Target, glucosamine 6-phosphate N-acetyltransferase: MEYKVVLGDWDSLQPPARLVRDEVFIQEQKVPVEEEWDDMDKECLHAVAYDKNGETLGTARLLPDGHIGRMAVRKIGRGFGVGGAMLKLLILQAKERGHKEVVLSAQIHAEKFYTRHGFVREGEEYMDAGIPHVQMRHVFV

Starting binder, a 113-residue nanobody (VHH): QVQLQESGGGLVQPGGSLRLSCAASGTTGSTDFMGWYRQAPGKERELVASIFGDNVFVYAESVEGRFTISRDNVKNTLYLQMNSLKPEDTAMYYCRDFIEGSWGQGTQVTVSS

Backbone model:
Amino acid sequence: MEYKVVLGDWDSLQPPARLVRDEVFIQEQKVPVEEEWDDMDKECLHAVAYDKNGETLGTARLLPDGHIGRMAVRKIGRGFGVGGAMLKLLILQAKERGHKEVVLSAQIHAEKFYTRHGFVREGEEYMDAGIPHVQMRHVFV
Amino acid sequence: QVQLQESGGGLVQPGGSLRLSCAASGTTGSTDFMGWYRQAPGKERELVASIFGDNVFVYAESVEGRFTISRDNVKNTLYLQMNSLKPEDTAMYYCRDFIEGSWGQGTQVTVSS
Repeated sequence: MEYKVVLGDWDSLQPPARLVRDEVFIQEQKVPVEEEWDDMDKECLHAVAYDKNGETLGTARLLPDGHIGRMAVRKIGRGFGVGGAMLKLLILQAKERGHKEVVLSAQIHAEKFYTRHGFVREGEEYMDAGIPHVQMRHVFV
Repeated sequence: QVQLQESGGGLVQPGGSLRLSCAASGTTGSTDFMGWYRQAPGKERELVASIFGDNVFVYAESVEGRFTISRDNVKNTLYLQMNSLKPEDTAMYYCRDFIEGSWGQGTQVTVSS
């Protein structure tokens, strides 16, 4: 599958990012609406993935402090490396900002995915929005 | 070690077009992991567009729909087609190889009436 990733701010990418998060986090994973949205989106660099026909496939964000979050891929986009492409791209952006590392809160079921991309688990598991999570860190060499 | 040479910059009026080229030599690298960056005066260098493997194309939102990145693997050359140029696109444009992290010397694009 060929796909395009667009990078931009919240003003530009809010509609497609909201579509993906609503479908994946709220509808599929049953995250409470009030826990999905925060004030940080306006401060973030966002990635949105599209297929060749313009269909939205996924989204992720990079916070000013080097946290990556809100990584979501719609069912129609799964199995094609879309999440990995967005993740690698945001890591590249973090490196270019001068960050020495990136950090994220991984849902436990996605831990192996992040491990393949150089993240290492740290600390204890915890619940967030009813889903078990663990912090993971990728230190740049 | 990879060497990168940009060309195709110049002065153009708003609404015009330019095509940038980046010839890569001295590398075992691939145009599948290269990109274009730009730096306007007083600003940070920013990603404009990149190729990220065989099937992933990346664009900054500010250029999406106007700029098209492409490659010629036979010539080992990366291209950036820039259409509907705006004064805000005025910058030094750099080619970058993501495998070794090498940069070209840059080519100036100036969009002015």

The site on the target comprised the N-terminal stretch from Met1 to Gly8, mostly strand, and helical surfaces carrying Ser12 and Leu13, and Ala85, Lys88, Leu89, Leu92, Gln93 and Glu96. Numbering is sequential along each chain and follows no antibody scheme. All structures and binding outcomes here were computed, and none was measured.

In the starting model, the binder's CDR2 ran alongside the target strand, with Asn55, Phe57 and Tyr59 making backbone hydrogen bonds to it. Framework residues Glu61 and Glu64 met the same region, the latter forming a salt bridge with target Lys4. On the helical side, binder Phe52 touched Lys88 and Phe98 touched Leu92, while binder Tyr37 and Arg96 held target Glu96 through a hydrogen bond and a salt bridge, respectively.

Trial 1, p.Phe57Trp + p.Val58His + p.Tyr59Glu, was predicted to be far worse than the starting design, and the complex could not be modelled reliably. Binder Phe57 and Tyr59 had rested against target Glu2 and Lys4, with Val58 between them touching Leu7 and Leu89. A polar histidine seems a poor partner for those leucines, but any of the three replacements could have been responsible.

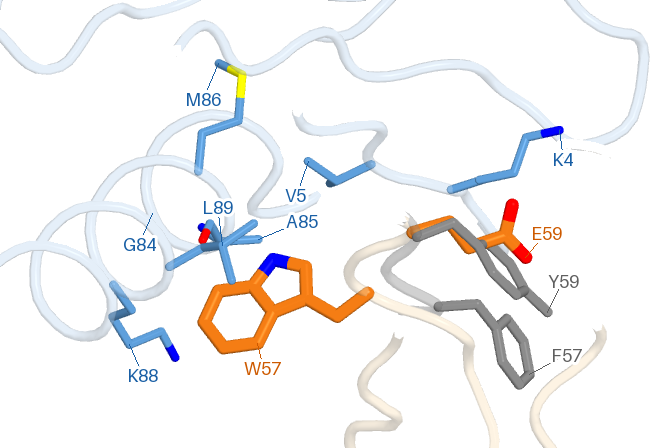
Close-up of p.Phe57Trp + p.Tyr59Glu, laid onto the earlier pose near target Lys4, Val5, Ala85 and Lys88, with old side chains gray, new ones orange and target residues blue. These views use one predicted model apiece and draw its polar contacts as dashes; the text follows the consensus of the predictions, so the two can differ.

In trial 2, p.Asn55Phe + p.Val56Ile + p.Phe98Val made for a far worse predicted binder, again without a dependable placement. Binder Asn55 had hydrogen-bonded to the backbone of target Met1, Val56 had touched Tyr3 and Ala85, and Phe98 had touched Leu92. A phenyl ring offers no polar group in place of asparagine's amide, though the other two replacements, one larger and one smaller, may also have disturbed the fit.

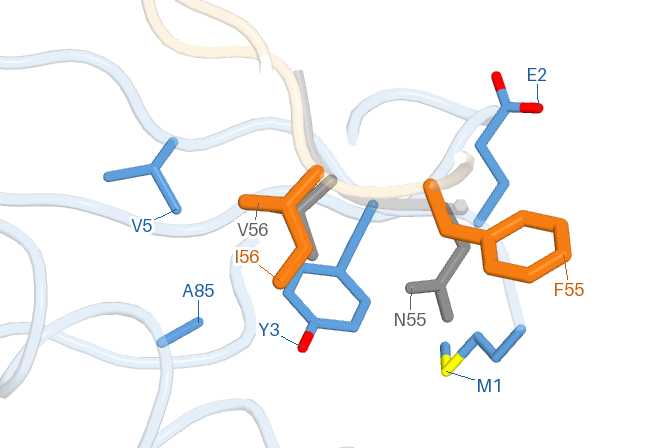
Close-up of p.Asn55Phe + p.Val56Ile with target Met1, Glu2, Tyr3, Val5 and Ala85.

Trial 3 introduced p.Val56Ala + p.Phe57Met + p.Tyr59Lys, which sharply decreased predicted affinity and left the binding mode uncertain. Alanine offered less surface to target Tyr3 and Ala85, methionine removed the ring beside Glu2, and lysine put a positive charge where tyrosine had lain against Lys4. Each was a plausible cost, and none was isolated.

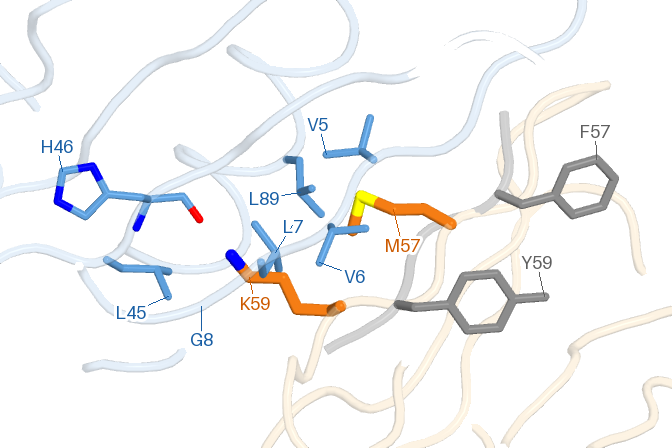
Close-up of p.Phe57Met + p.Tyr59Lys, laid onto the earlier pose, with target Val5, Val6, Leu7 and Leu89.

Trial 4, the variant p.Ser30Asp, gave a large predicted affinity loss, and no trustworthy complex emerged. Ser30, in the binder's CDR1, had made no consistent contact with the target, so the contacts did not explain this. The added negative charge may have altered the loop. The starting sequence remained the working design.

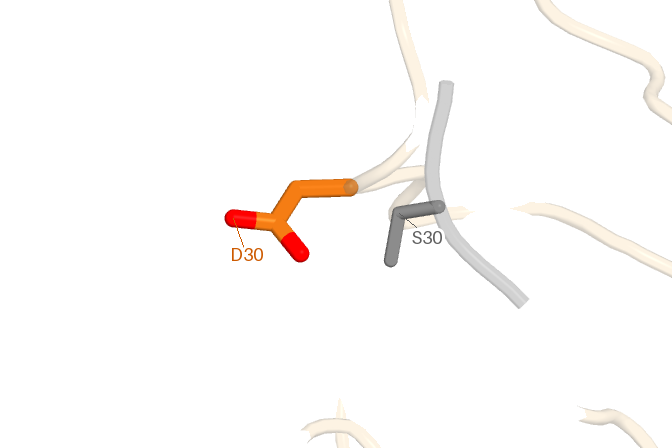
Close-up of p.Ser30Asp, with no target residue near enough to draw.

Trial 5, p.Thr31Ile, was computed to be far better than the working design and replaced it. Neither threonine nor isoleucine touched the target consistently, so again there was no direct explanation. Both are beta-branched, and exchanging the hydroxyl for more hydrocarbon might have helped CDR1 settle against the rest of the binder.

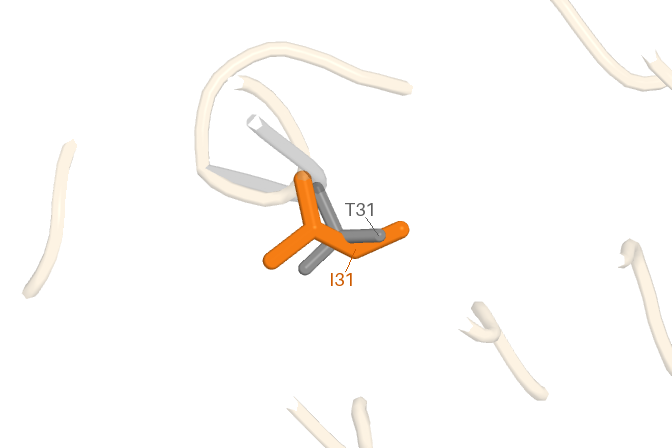
Close-up of p.Thr31Ile, with no target residue within drawing range.

In trial 6, p.Phe33Trp made for a worse predicted binder and was dropped. Phe33 had not engaged the target consistently, whereas the larger indole reached Lys88 and Leu92. However, other contacts of the working design disappeared: binder Phe52 with target Leu89, Asn55 packing against Met1, and Val56 with Ala85. One reading is that tryptophan crowded Phe52 and nudged CDR2 out of position.

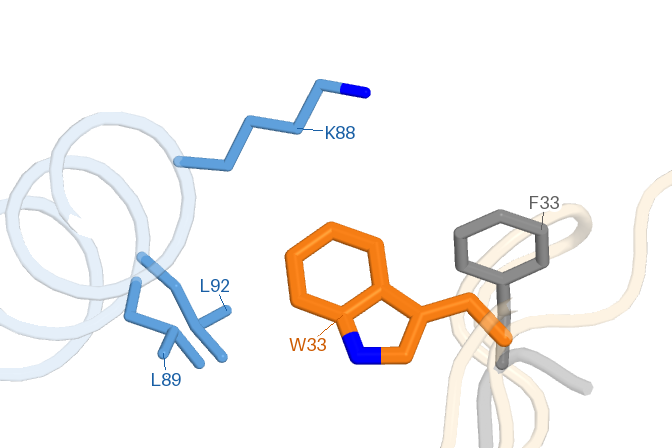
Close-up of p.Phe33Trp with target Lys88, Leu89 and Leu92.

Trial 7 introduced p.Phe98Ile, which increased predicted affinity and joined Ile31 in the working design. This CDR3 position touched target Leu92 both before and after. With the partner unchanged, the likely difference was shape, as a compact branched side chain may nest against that leucine better than a flat ring.

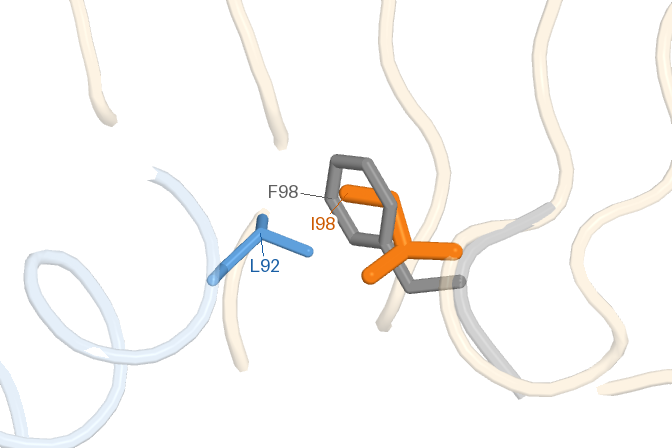
Close-up of p.Phe98Ile with target Leu92.

Trial 8, the variant p.Phe52Ala, brought a large predicted loss, and the binder could no longer be placed with any certainty. In the working design, Phe52 had covered target Lys88 and Leu89. Cutting it back to a methyl group probably left too little nonpolar surface against the helix.

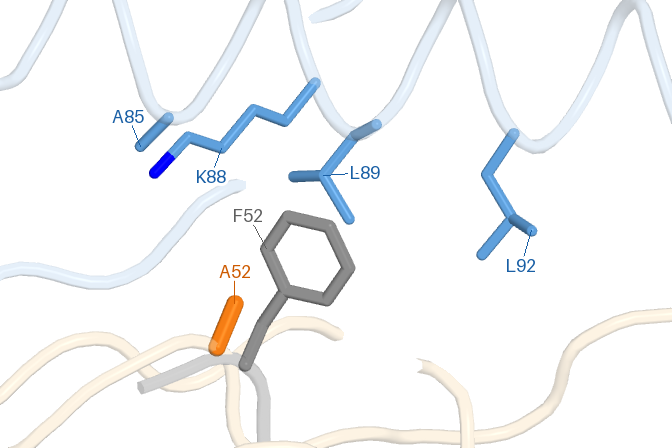
Close-up of p.Phe52Ala with target Ala85, Lys88, Leu89 and Leu92.

Trial 9, p.Val58Ile, was modelled as far worse than the working design. Isoleucine kept valine's contacts with target Leu7 and Leu89 and also reached Val5, so no lost contact accounted for the drop. The position sat where the target's strand and helix meet, and even one more carbon may have overfilled that space and strained the neighboring backbone pairing.

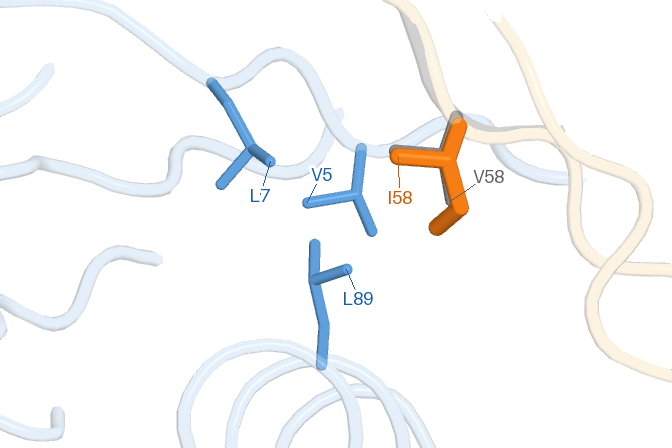
Close-up of p.Val58Ile with target Val5, Leu7 and Leu89.

In trial 10, p.Phe33Trp + p.Met34Ile + p.Phe52Leu made for a better predicted binder, and all three were carried forward. Binder Trp33 now spanned target Lys88, Leu89 and Leu92, while Leu52 touched Ala85 in place of phenylalanine's Lys88 and Leu89. Position 34 had no persistent target contact either way, and binder Asn55 stopped packing against Met1 but kept its hydrogen bonds.

Since tryptophan alone had been unfavorable in trial 6, the smaller leucine plausibly made room for it to take over the helix surface. That remains an inference, because Ile34 arrived at the same time and the background now included Ile98.

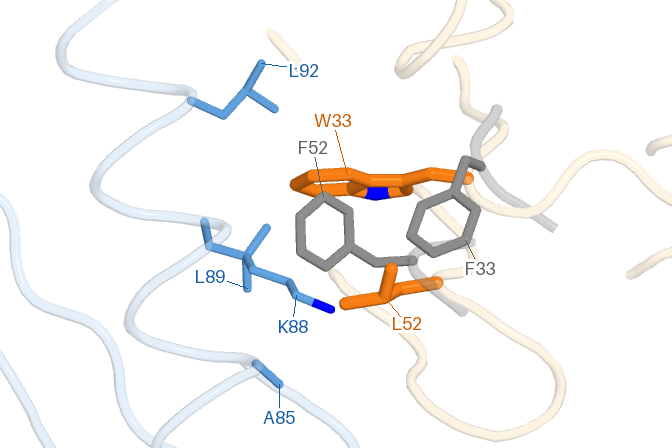
Close-up of p.Phe33Trp + p.Phe52Leu with target Ala85, Lys88, Leu89 and Leu92.

Trial 11 introduced p.Trp33Phe + p.Phe57Ala + p.Ile98Leu, which greatly decreased predicted affinity. Phe33 gave up tryptophan's hold on the helix, while Leu98 still touched target Leu92. Ala57 lost the contact with target Glu2 and the backbone bond to Tyr3, keeping only the bond to Val5, and binder Asn55 lost its bonds to Met1 and Tyr3. The end of the strand pairing appeared to have frayed, but with the helix contact also gone, the blame could not be divided.

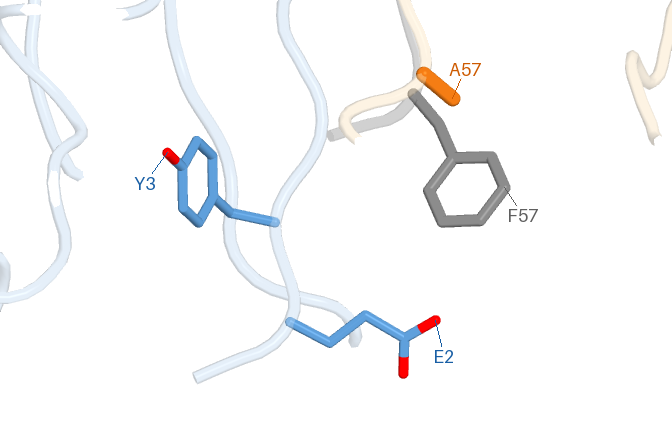
Close-up of p.Phe57Ala with target Glu2 and Tyr3.

Trial 12, the variant p.Phe57Met + p.Arg96Asn + p.Ile98Phe, showed a large predicted loss and yielded no credible arrangement of the complex. Asparagine, short and neutral, could not reproduce the salt bridge from binder Arg96 to target Glu96. The variant also removed the ring beside target Glu2 and undid the favorable replacement next to Leu92, so the salt bridge was only one suspect.

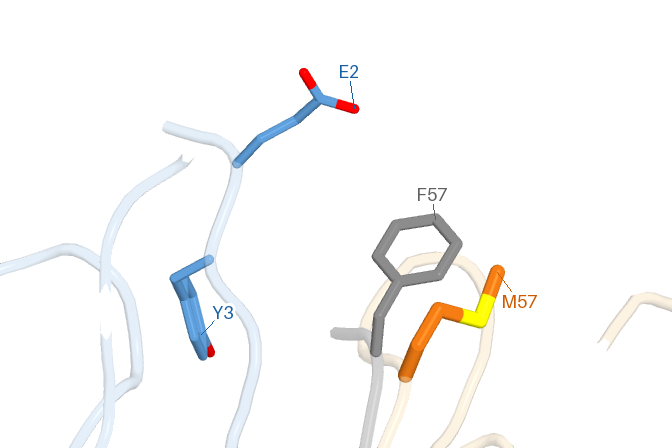
Close-up of p.Phe57Met with target Glu2 and Tyr3.

Trial 13, p.Gly29Ser, was predicted to be worse than the working design. Neither residue made lasting contact with the target, leaving the result unexplained at the interface. Glycine permits backbone angles that serine disfavors, which may have mattered for the shape of CDR1.

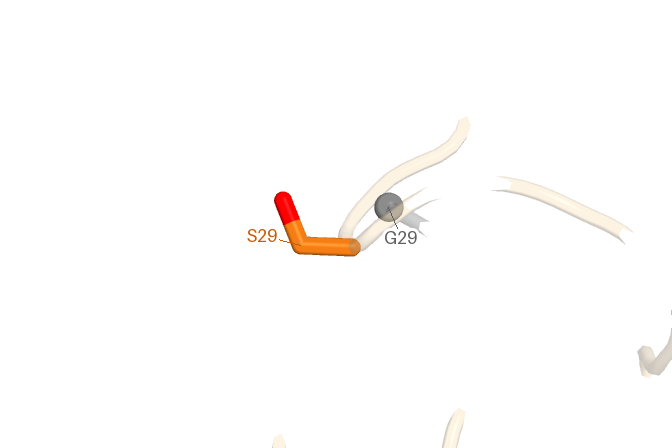
Close-up of p.Gly29Ser, with no target residue close enough to show.

In trial 14, p.Val56Phe + p.Phe57Lys + p.Tyr59Leu made for a far worse predicted binder. Phe56 added target Val5 and Val82 to its neighbors Tyr3 and Ala85, Lys57 formed a salt bridge with Glu2, and Leu59 still touched Lys4. The backbone bonds at binder positions 57 and 59 survived, but the flanking hydrogen bonds from binder Asn55 to target Met1 and from binder Glu61 to target Ser12 did not. The new side chains may have shifted the whole segment, and an exposed salt bridge often contributes little because it competes with water.

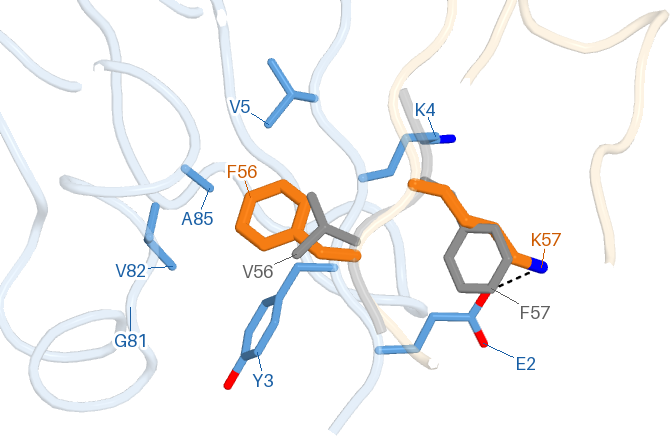
Close-up of p.Val56Phe + p.Phe57Lys with target Glu2, Tyr3, Val5, Val82 and Ala85.

Trial 15 introduced p.Asn55Phe + p.Tyr59Met + p.Arg96Leu, which steeply decreased predicted affinity and left the binder's position unresolved. It removed the amide beside target Met1, the ring against Lys4 and the positive charge paired with target Glu96. Greasier side chains probably suited these polar partners poorly, although their separate effects were unknown.

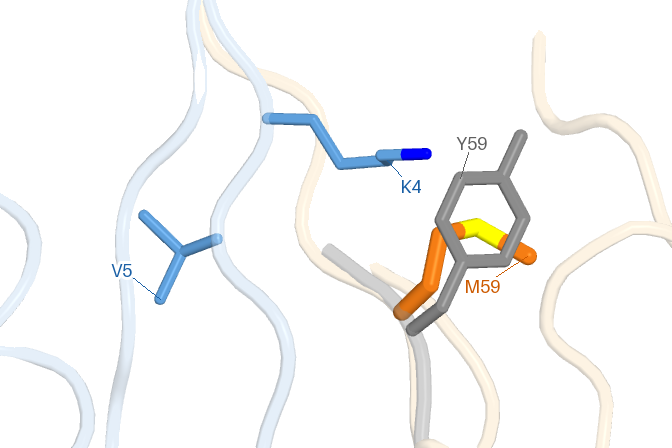
Close-up of p.Tyr59Met with target Lys4 and Val5.

The best design overall was the one from trial 10, carrying p.Thr31Ile + p.Phe33Trp + p.Met34Ile + p.Phe52Leu + p.Phe98Ile. It was predicted to bind far better than the start, with a confidently modelled interface.

Final binder: QVQLQESGGGLVQPGGSLRLSCAASGTTGSIDWIGWYRQAPGKERELVASILGDNVFVYAESVEGRFTISRDNVKNTLYLQMNSLKPEDTAMYYCRDIIEGSWGQGTQVTVSS

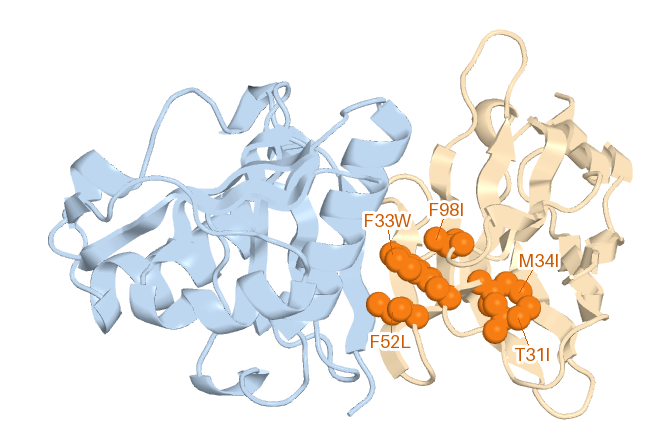
The whole final complex, with the target pale blue, the binder pale orange and side chains that differ from the start as orange spheres.

For this target, the predictions favored a binder that paired its backbone with the N-terminal strand through Asn55, Val56, Phe57, Val58 and Tyr59. That meant a small polar residue by target Met1, aromatic rings against Glu2 and Lys4, and compact valines facing Ala85 and Leu89. Every variant altering this segment fared far worse, although only p.Val58Ile was tested alone.

Against the target helix, the predictions favored fitted hydrophobic bulk: binder Trp33 across Lys88, Leu89 and Leu92, accompanied by Leu52 and Ile34, and Ile98 beside Leu92. The best design also retained binder Tyr37 and Arg96 at target Glu96, and Glu61 and Glu64 at target Ser12 and Lys4, though none was tested individually. Away from direct contact, the preferred CDR1 had Gly29, Ser30 and Ile31. The things to avoid, by these predictions, were alanine at binder position 52, extra bulk at 58, tryptophan at 33 with no accompanying adjustment, aspartate at 30 and serine at 29.